# Tuning a nanobody against a bacterial FAD-binding protein

The target is a bacterial FAD-binding FR-type domain-containing protein, or possibly one domain of it: MRIRLKERRHETADVTSFVFDLGGQQLEYRPGQILNYELDALSFPDERGNRRHFSISSSPTEEGIVMFTTRIRGSGFKETLRQAPIGYELTCETPEGEFILQQGETRLRHVFIAGGIGVTPYRSILRYSADMYEPLNVLMLYFNRSSADIIFRQELESMARQMPTFSLVNVLTEPEEGWKGEQGKLDYTILHKWIPSPDGLLFWVSGAPSMVGACRELLEQMGAKEQNIRTDRFMGY

The starting binder is a 114-residue nanobody: QVQLVESGGGLVQAGGSLRLSCAASGSIRRFILTGWYRQAPGKQRELVAAIVFGGFINYADSVKGRFTLSRDNAKNTVYLQMNSLKPEDTAVYYCNVYQSGDYWGQGTQVTVSS

Structure prediction before any mutation:
């Protein structure tokens, strides 16, 4: 499918959302899925090539577009798109991935654990829930270094105010003076504070591979069963 | 803004009981965390008990079976029933709620004498 760059949104100092116009075409995807993108050429060649996959950060309810959100550094692919003119054409493939709500799971209690850019599939899921008026019962633990690094902060906080079933806890390792939110790193102490028991909970873990691995081990040590832990790993390219 | 007012602290002999109350200002239908922390002189503030997501109650190991946390949503009030008190329970007890950030009461002194 051929799509066109419509907009770049600066989310943080080094994180950008790339919004693509579908040109009246239909892209059927579920919140939490990934999409593969292929550039015709790299303006900044490197050995990683002209193809990438990203979590879809848009919701299917955002008609006529598809969006991904990524940290811009060290990649010819991302630098080519960062400098591309509006209207720049590229190819996307069929949506894929299993980091999605299955049938009947909207009635469950969910814990979304995110590190940095790992928030992107959650933005898709939460936006869909909000736009469809289908509330999800969610506690989100969102880990970042500082408040300036919180991707989608304003939107997530707005959704938490509007949706009583969505609870958002921002956790910072290096908060600025006057931070009133949670402080700490992803460890047993923080997880047990907010999740004293894993019973009846479906866990979602999304972030860098080391964060995802560590979090899964901690959740299992707390008694969470493997089938109740979903993971999505972000390589950082 | 959330304002929290603690009451019910005081001096009690070991083995005795106290009931702490924390009234929140305004109508707060939904705190993500509601509970109590304590801080003894020269020690770090520590969790005592909190109601969290899904209605689970997280108790510190040192108080399990002796302390009971409860909440009256209609009154915006949280209670800590403290039974079988020990000298080691001597501390300033702080009411705490979390909604986008932590809010703290001014604290109430609990002193347990031998």
């Amino acid at each position: 499918m051929r799509i066109r760059l419509k907009e770049r949104r600066h989310e943080t100092a080094d994180v950008t959302s790339f919004v693509f116009d579908l040109g009246g075409q239909q892209l059927e995807y579920r919140p939490g899925q990934i999409l593969n993108y292929e550039l015709d050429a790299l303006s900044f060649p490197d050995e990683r090539g002209n193809r990438r996959h990203f979590s879809i950060s848009s919701s299917p309810t955002e008609e006529g577009i598809v969006m991904f959100t990524t940290r811009i550094r060290g990649s010819g692919f991302k630098e080519t798109l960062r400098q591309a003119p509006i209207g720049y054409e590229l190819t996307c493939e069929t949506p894929e991935g299993e980091f999605i709500l299955q049938q009947g799971e909207t009635r469950l209690r969910h814990v979304f654990i995110a590190g940095g850019i790992g928030v992107t599939p959650y933005r898709s899921i939460l936006r869909y829930s909000a736009d469809m008026y289908e509330p999800l019962n969610v506690l989100m633990l969102y880990f970042n270094r500082s408040s300036a690094d919180i991707i989608f902060r304003q939107e997530l906080e707005s959704m938490a105010r509007q949706m009583p079933t969505f609870s958002l806890v921002n956790v910072l390792t290096e908060p600025e003076e006057g931070w009133k939110g949670e402080q700490g790193k992803l460890d047993y102490t923080i997880l047990h504070k907010w999740i004293p028991s894993p019973d009846g909970l479906l866990f979602w873990v999304s972030g860098a591979p080391s964060m995802v691995g560590a979090c899964r081990e901690l959740l299992e040590q707390m008694g969470a069963k493997e089938q109740n832990i979903r993971t999505d790993r972000f390589m950082g390219y | 803004q959330v304002q929290l007012v603690e009451s019910g602290g005081g001096l009690v002999q070991a083995g005795g009981s106290l009931r702490l109350s924390c009234a929140a200002s305004g109508s707060i239908r939904r705190f993500i965390l509601t509970g109590w922390y304590r801080q003894a002189p020269g020690k770090q503030r520590e969790l005592v008990a909190a109601i969290v997501f899904g209605g689970f109650i997280n108790y510190a190991d040192s108080v399990k079976g002796r302390f009971t946390l409860s909440r009256d949503n209609a009154k915006n009030t949280v209670y800590l029933q403290m039974n079988s008190l020990k000298p080691e329970d001597t501390a300033v007890y702080y009411c705490n709620v979390y909604q986008s950030g932590d809010y703290w009461g001014q604290g109430t002194q609990v002193t347990v004498s031998s």

The site spans the target's strands around R109, V138 and V169, a helix bearing K193 and W194, and neighboring loops. From the binder, CDR1 lays I32 and L33 against target W194, CDR2 reaches target L139 and P196, and CDR3 runs beside target K180 to E182.

All structures and binding effects described here are computed, not measured. Residues are numbered sequentially along each chain, not by an antibody scheme. Each variant is compared with its parent, the best design so far.

## 1. What do F53W and Q99R do together?

Predicted binding is stronger. In CDR2, F53 rests against target R109, N137, V138 and L139. Tryptophan keeps these neighbors and also reaches V111 and L201, suggesting that its larger ring fills a mostly hydrophobic patch more completely. In CDR3, R99 only grazes target L168, where Q99 has no steady contact, and binder R30 loses its hold on target P164 and F166. W53 is the likelier contributor, but the mutations are not separated. Both are carried forward.

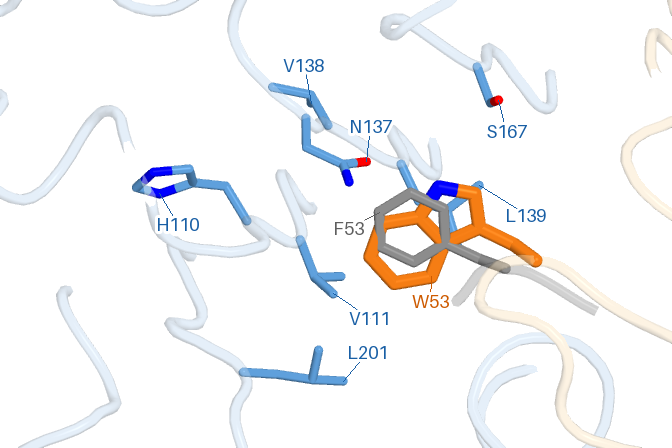
F53W near target V111, V138, L139 and L201, with the old side chain gray, the new one orange and target residues blue. The close-ups each come from a single predicted structure, whose polar contacts are dashed; a bond that most other predictions lack is treated as absent in the text.

## 2. How does the combination N58Q, Y98R and D102L fare?

It ranks far worse. In the parent, N58 touches target P196, Y98 lies against target V169, G181, E182 and W194, and D102 forms a backbone hydrogen bond with target K180. The variant cannot be placed reliably, so its contacts are unknown. Putting charged arginine on the partly hydrophobic surface under Y98 is one plausible cost.

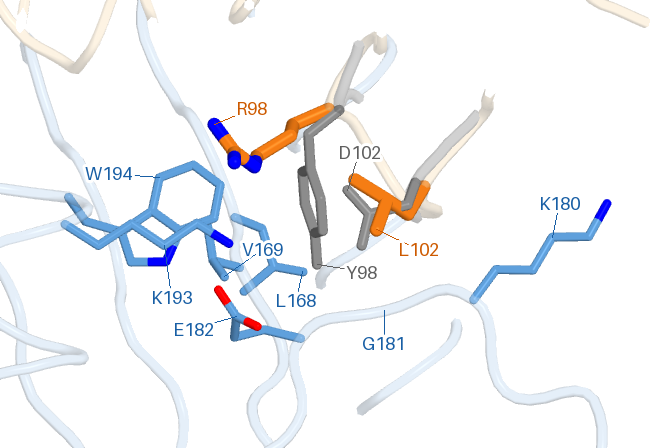
Y98R and D102L laid onto the parent's pose, near target V169, K180 and W194.

## 3. What follows from I32P in CDR1?

Predicted affinity falls. I32 touches target S167, V169 and W194, whereas proline no longer reaches V169. Binder Y98 also loses its contact and hydrogen bond with target E182. New contacts from binder R30 and W53 apparently do not make up for this, and the parent stays.

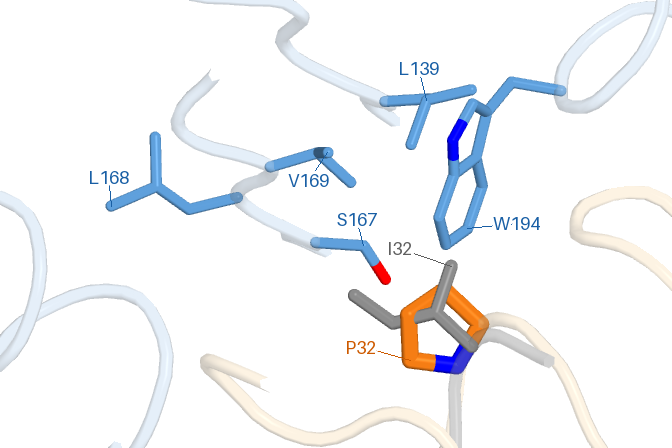
I32P beside target S167, V169 and W194.

## 4. What happens with F56W and Y98N?

The variant is a far poorer predicted binder. The parent's F56, in CDR2, sits against target P196 and S197, but no dependable model shows where either new side chain goes. Asparagine may be too small and polar to replace the Y98 ring, and the added bulk at 56 could also contribute.

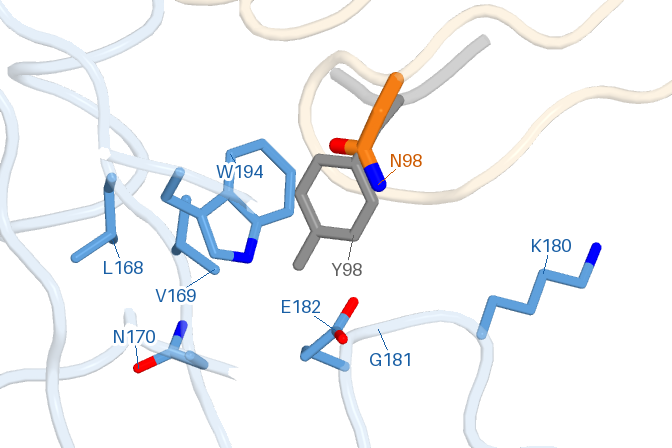
Y98N with target V169, G181, E182 and W194.

## 5. Where do I32L, F56V and Y98K leave the design?

Predicted binding is much weaker. In the parent, I32 and Y98 both lean on target V169 and W194, while F56 covers target P196. Changing all three may disrupt much of the hydrophobic contact, though the variant's placement is too uncertain to show this.

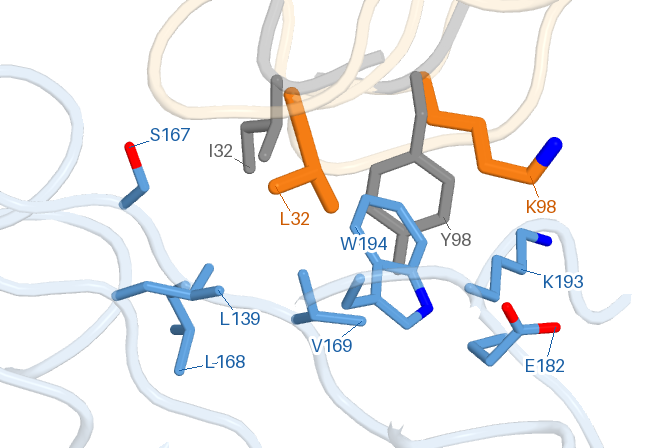
Y98K and I32L superimposed on the parent's pose, near target S167, V169 and W194.

## 6. What is the effect of G54E in CDR2?

The ranking is essentially unchanged. Glycine just brushes target R109, while glutamate rests against it and hydrogen-bonds to target N137. Binder Y37 also gains a hydrogen bond to target K193. An acid beside arginine looks attractive, but the cost of stripping water from polar groups may cancel the benefit. The mutation is not kept.

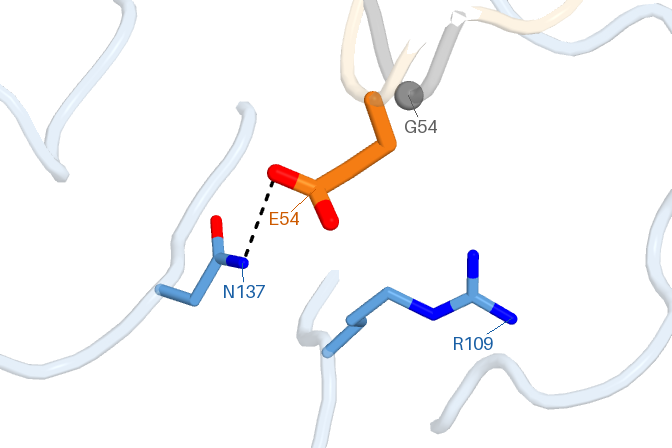
G54E beside target R109 and N137.

## 7. How do Y98W and D102T compare with the parent?

They are strongly disfavored by the calculation. W98 touches the same target residues as tyrosine but lacks its hydrogen bond to the backbone of target E182. T102 keeps the backbone bond to target K180. The lost bond or the bulkier ring may matter, but such similar contacts do not fully explain so large a drop.

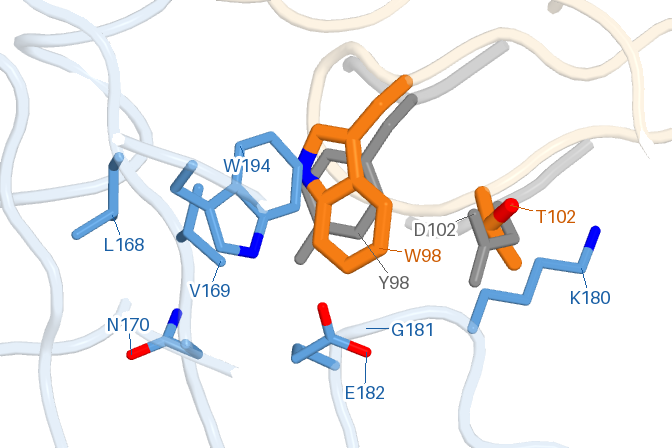
Y98W and D102T near target V169, K180, E182 and W194.

## 8. What comes of pairing V52T with D102Q?

The pair ranks worse. In CDR2, T52 still touches target P196, and Q102 retains the backbone bond to target K180, so the contacts offer no clear reason. Threonine's hydroxyl may suit the nonpolar proline ring less well than valine's methyl group, but either mutation could be responsible.

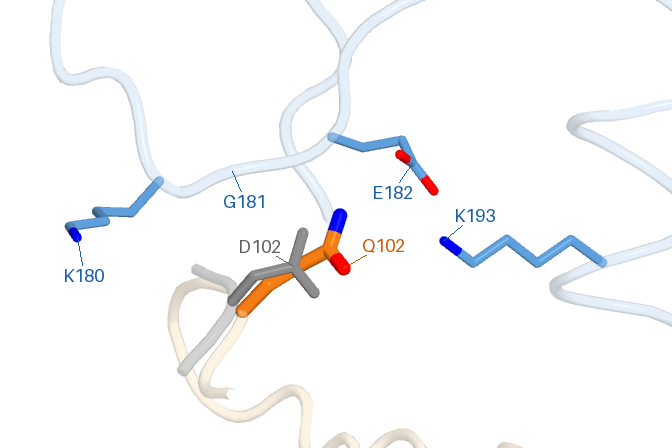
D102Q near target K180, G181 and E182.

## 9. How does the calculation treat W53Y with R99M?

Predicted affinity falls. Y53 hydrogen-bonds to target N137 and stays against V138 and L139, but gives up tryptophan's packing with R109, V111 and L201. The backbone of binder G54 gains a bond to target R109, and M99, like arginine, only skims target L168. Hydrophobic coverage at 53 seems to be worth more than extra hydrogen bonds, although M99 may share the blame.

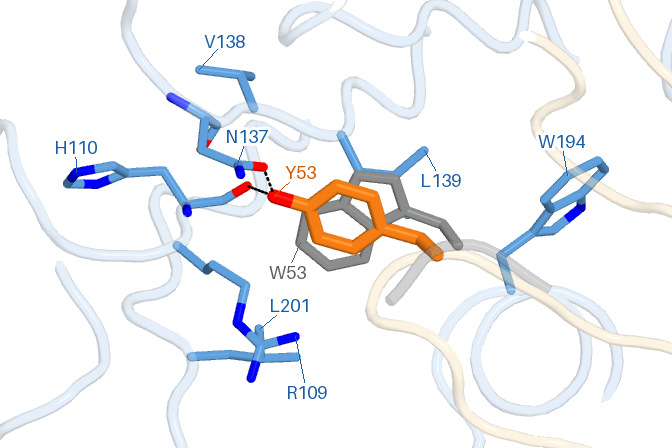
W53Y among target R109, N137, V138, L139 and L201.

## 10. What if W53T and Y98T are made together?

The result is a far poorer predicted binder. The parent's W53 covers the patch around target L139, and its Y98 covers target V169 and W194. Threonine is probably too short to span either surface, but there is no trustworthy model of this complex to check.

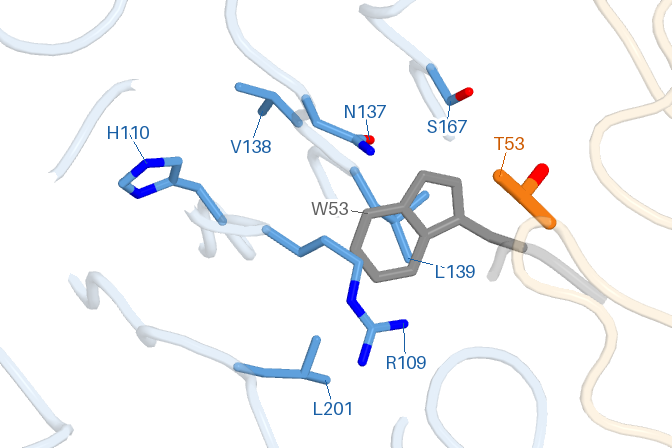
W53T laid onto the parent's pose, near target N137, V138, L139 and L201.

## 11. What do I32H and Y98F bring?

Predicted binding is much weaker. No reliable arrangement emerges, so any explanation rests on the parent. Phenylalanine lacks the hydroxyl that presumably bonds to the backbone of target E182, and histidine would bring a polar ring to where I32 meets target V169 and W194. Either or both could be costly.

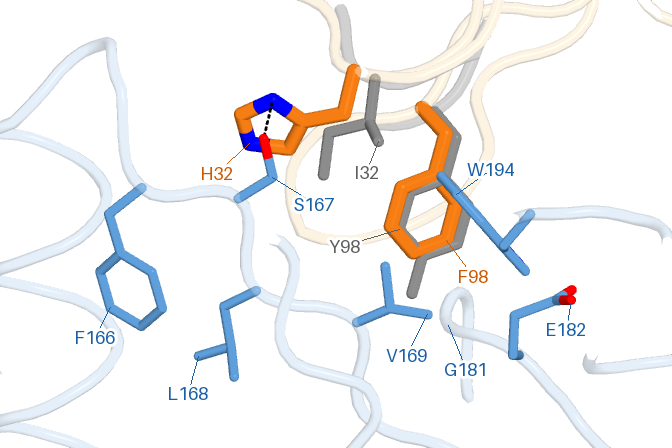
Y98F and I32H near target S167, V169, E182 and W194.

## 12. How does R99W in CDR3 fare?

Predicted affinity rises. Arginine makes only glancing contact with target L168, while tryptophan settles against target A160 and R161 on a helix. Binder R30 gains hydrogen bonds to the backbone of target A160 and P164, although binder L33 and Y98 lose packing with target K193 and E182, respectively. The broad ring probably helps by extending the interface onto this helix. This variant becomes the parent.

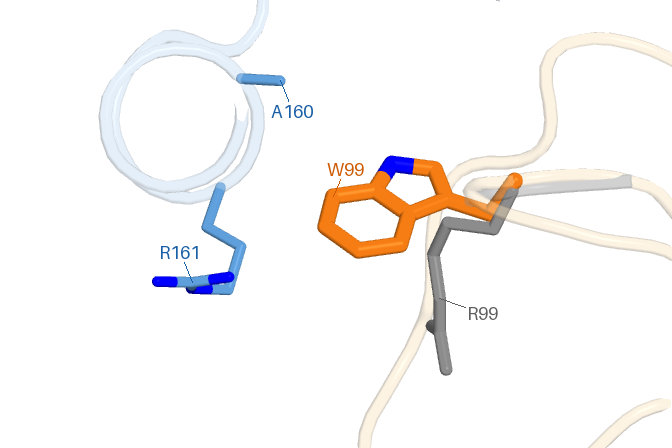
R99W beside target A160 and R161.

## 13. What does I32P do with W99 in place?

It is disfavored by the calculation. As in variant 3, proline loses target V169, and binder Y98 loses its hydrogen bond to target E182. Binder W99 also slips off target R161, and binder R30 trades its bond to target P164 for one to R161. The same outcome in two backgrounds suggests that isoleucine's reach matters, or that proline constrains CDR1 unfavorably. I32 stays.

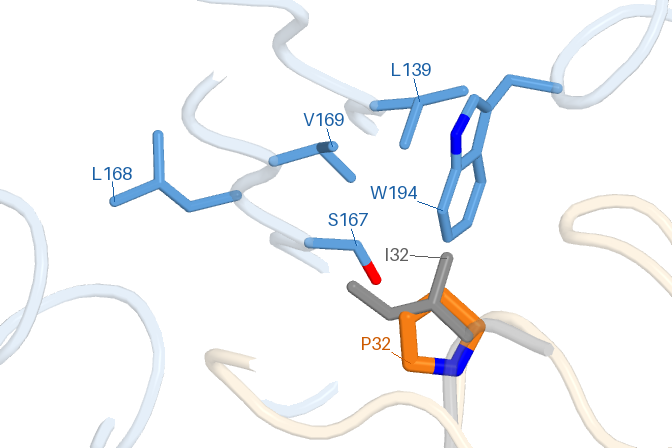
I32P with target S167, L168, V169 and W194.

## 14. What results from F56M, I57L and G101E?

The variant ranks better. M56 keeps phenylalanine's contacts with target P196 and S197, and L57 lightly touches P196, where I57 has no steady contact. In CDR3, G101 scarcely meets target K180 and G181, whereas E101 lies against K180, plausibly helped by their opposite charges. Binder Y37 and N58 gain hydrogen bonds to target K193 and the H192 backbone, respectively. Binder L33 regains target K193, while W99 loses target R161. No single mutation can be credited, and all three are kept.

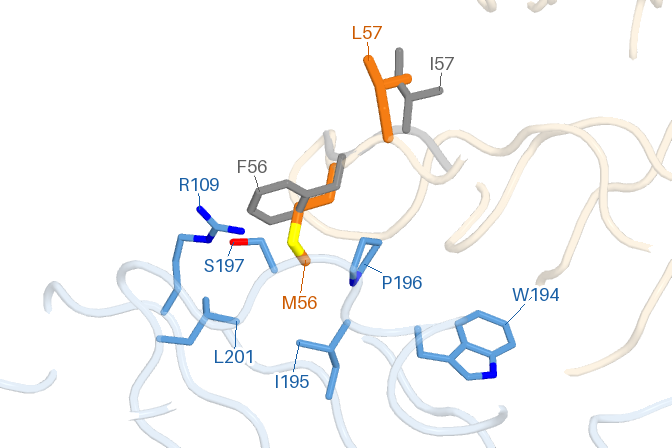
F56M and I57L near target I195, P196 and S197.

## The resulting design

Variant 14 is the best overall and ranks far better than the start. It carries F53W, F56M, I57L, Q99W (by way of R99) and G101E.

Its sequence is: QVQLVESGGGLVQAGGSLRLSCAASGSIRRFILTGWYRQAPGKQRELVAAIVWGGMLNYADSVKGRFTLSRDNAKNTVYLQMNSLKPEDTAVYYCNVYWSEDYWGQGTQVTVSS

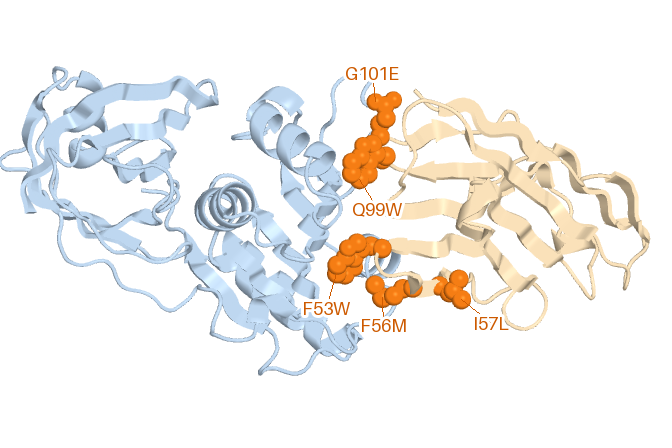
The whole final complex, with the target pale blue, the binder pale orange and side chains that differ from the start as orange spheres.

## What this target wants from a binder

The predictions favor broad hydrophobic coverage. At the center, binder I32 and Y98 share target V169 and W194, supported by L33. To one side, tryptophan at 53 spans the patch from target R109 to V111 and L201. Tryptophan at 99 adds the helix at target A160 and is the only gain traced to a single mutation.

Around these, the favored design sets nonpolar V52 and M56 against target P196 and acidic E101 beside target K180. Binder R30, Y37, N58 and the D102 backbone supply hydrogen bonds, though G54E shows that adding polar contacts need not raise predicted affinity.

The calculations argue against proline at 32 and, less directly, against smaller side chains at 53, a polar one at 52 or replacing D102. Every variant that replaces Y98 ranks far worse, even with another aromatic ring. Each also carries other mutations, and the Y98 hydrogen bond to target E182 is absent from the final model, so the reason remains uncertain. Even so, the predictions favor keeping tyrosine there.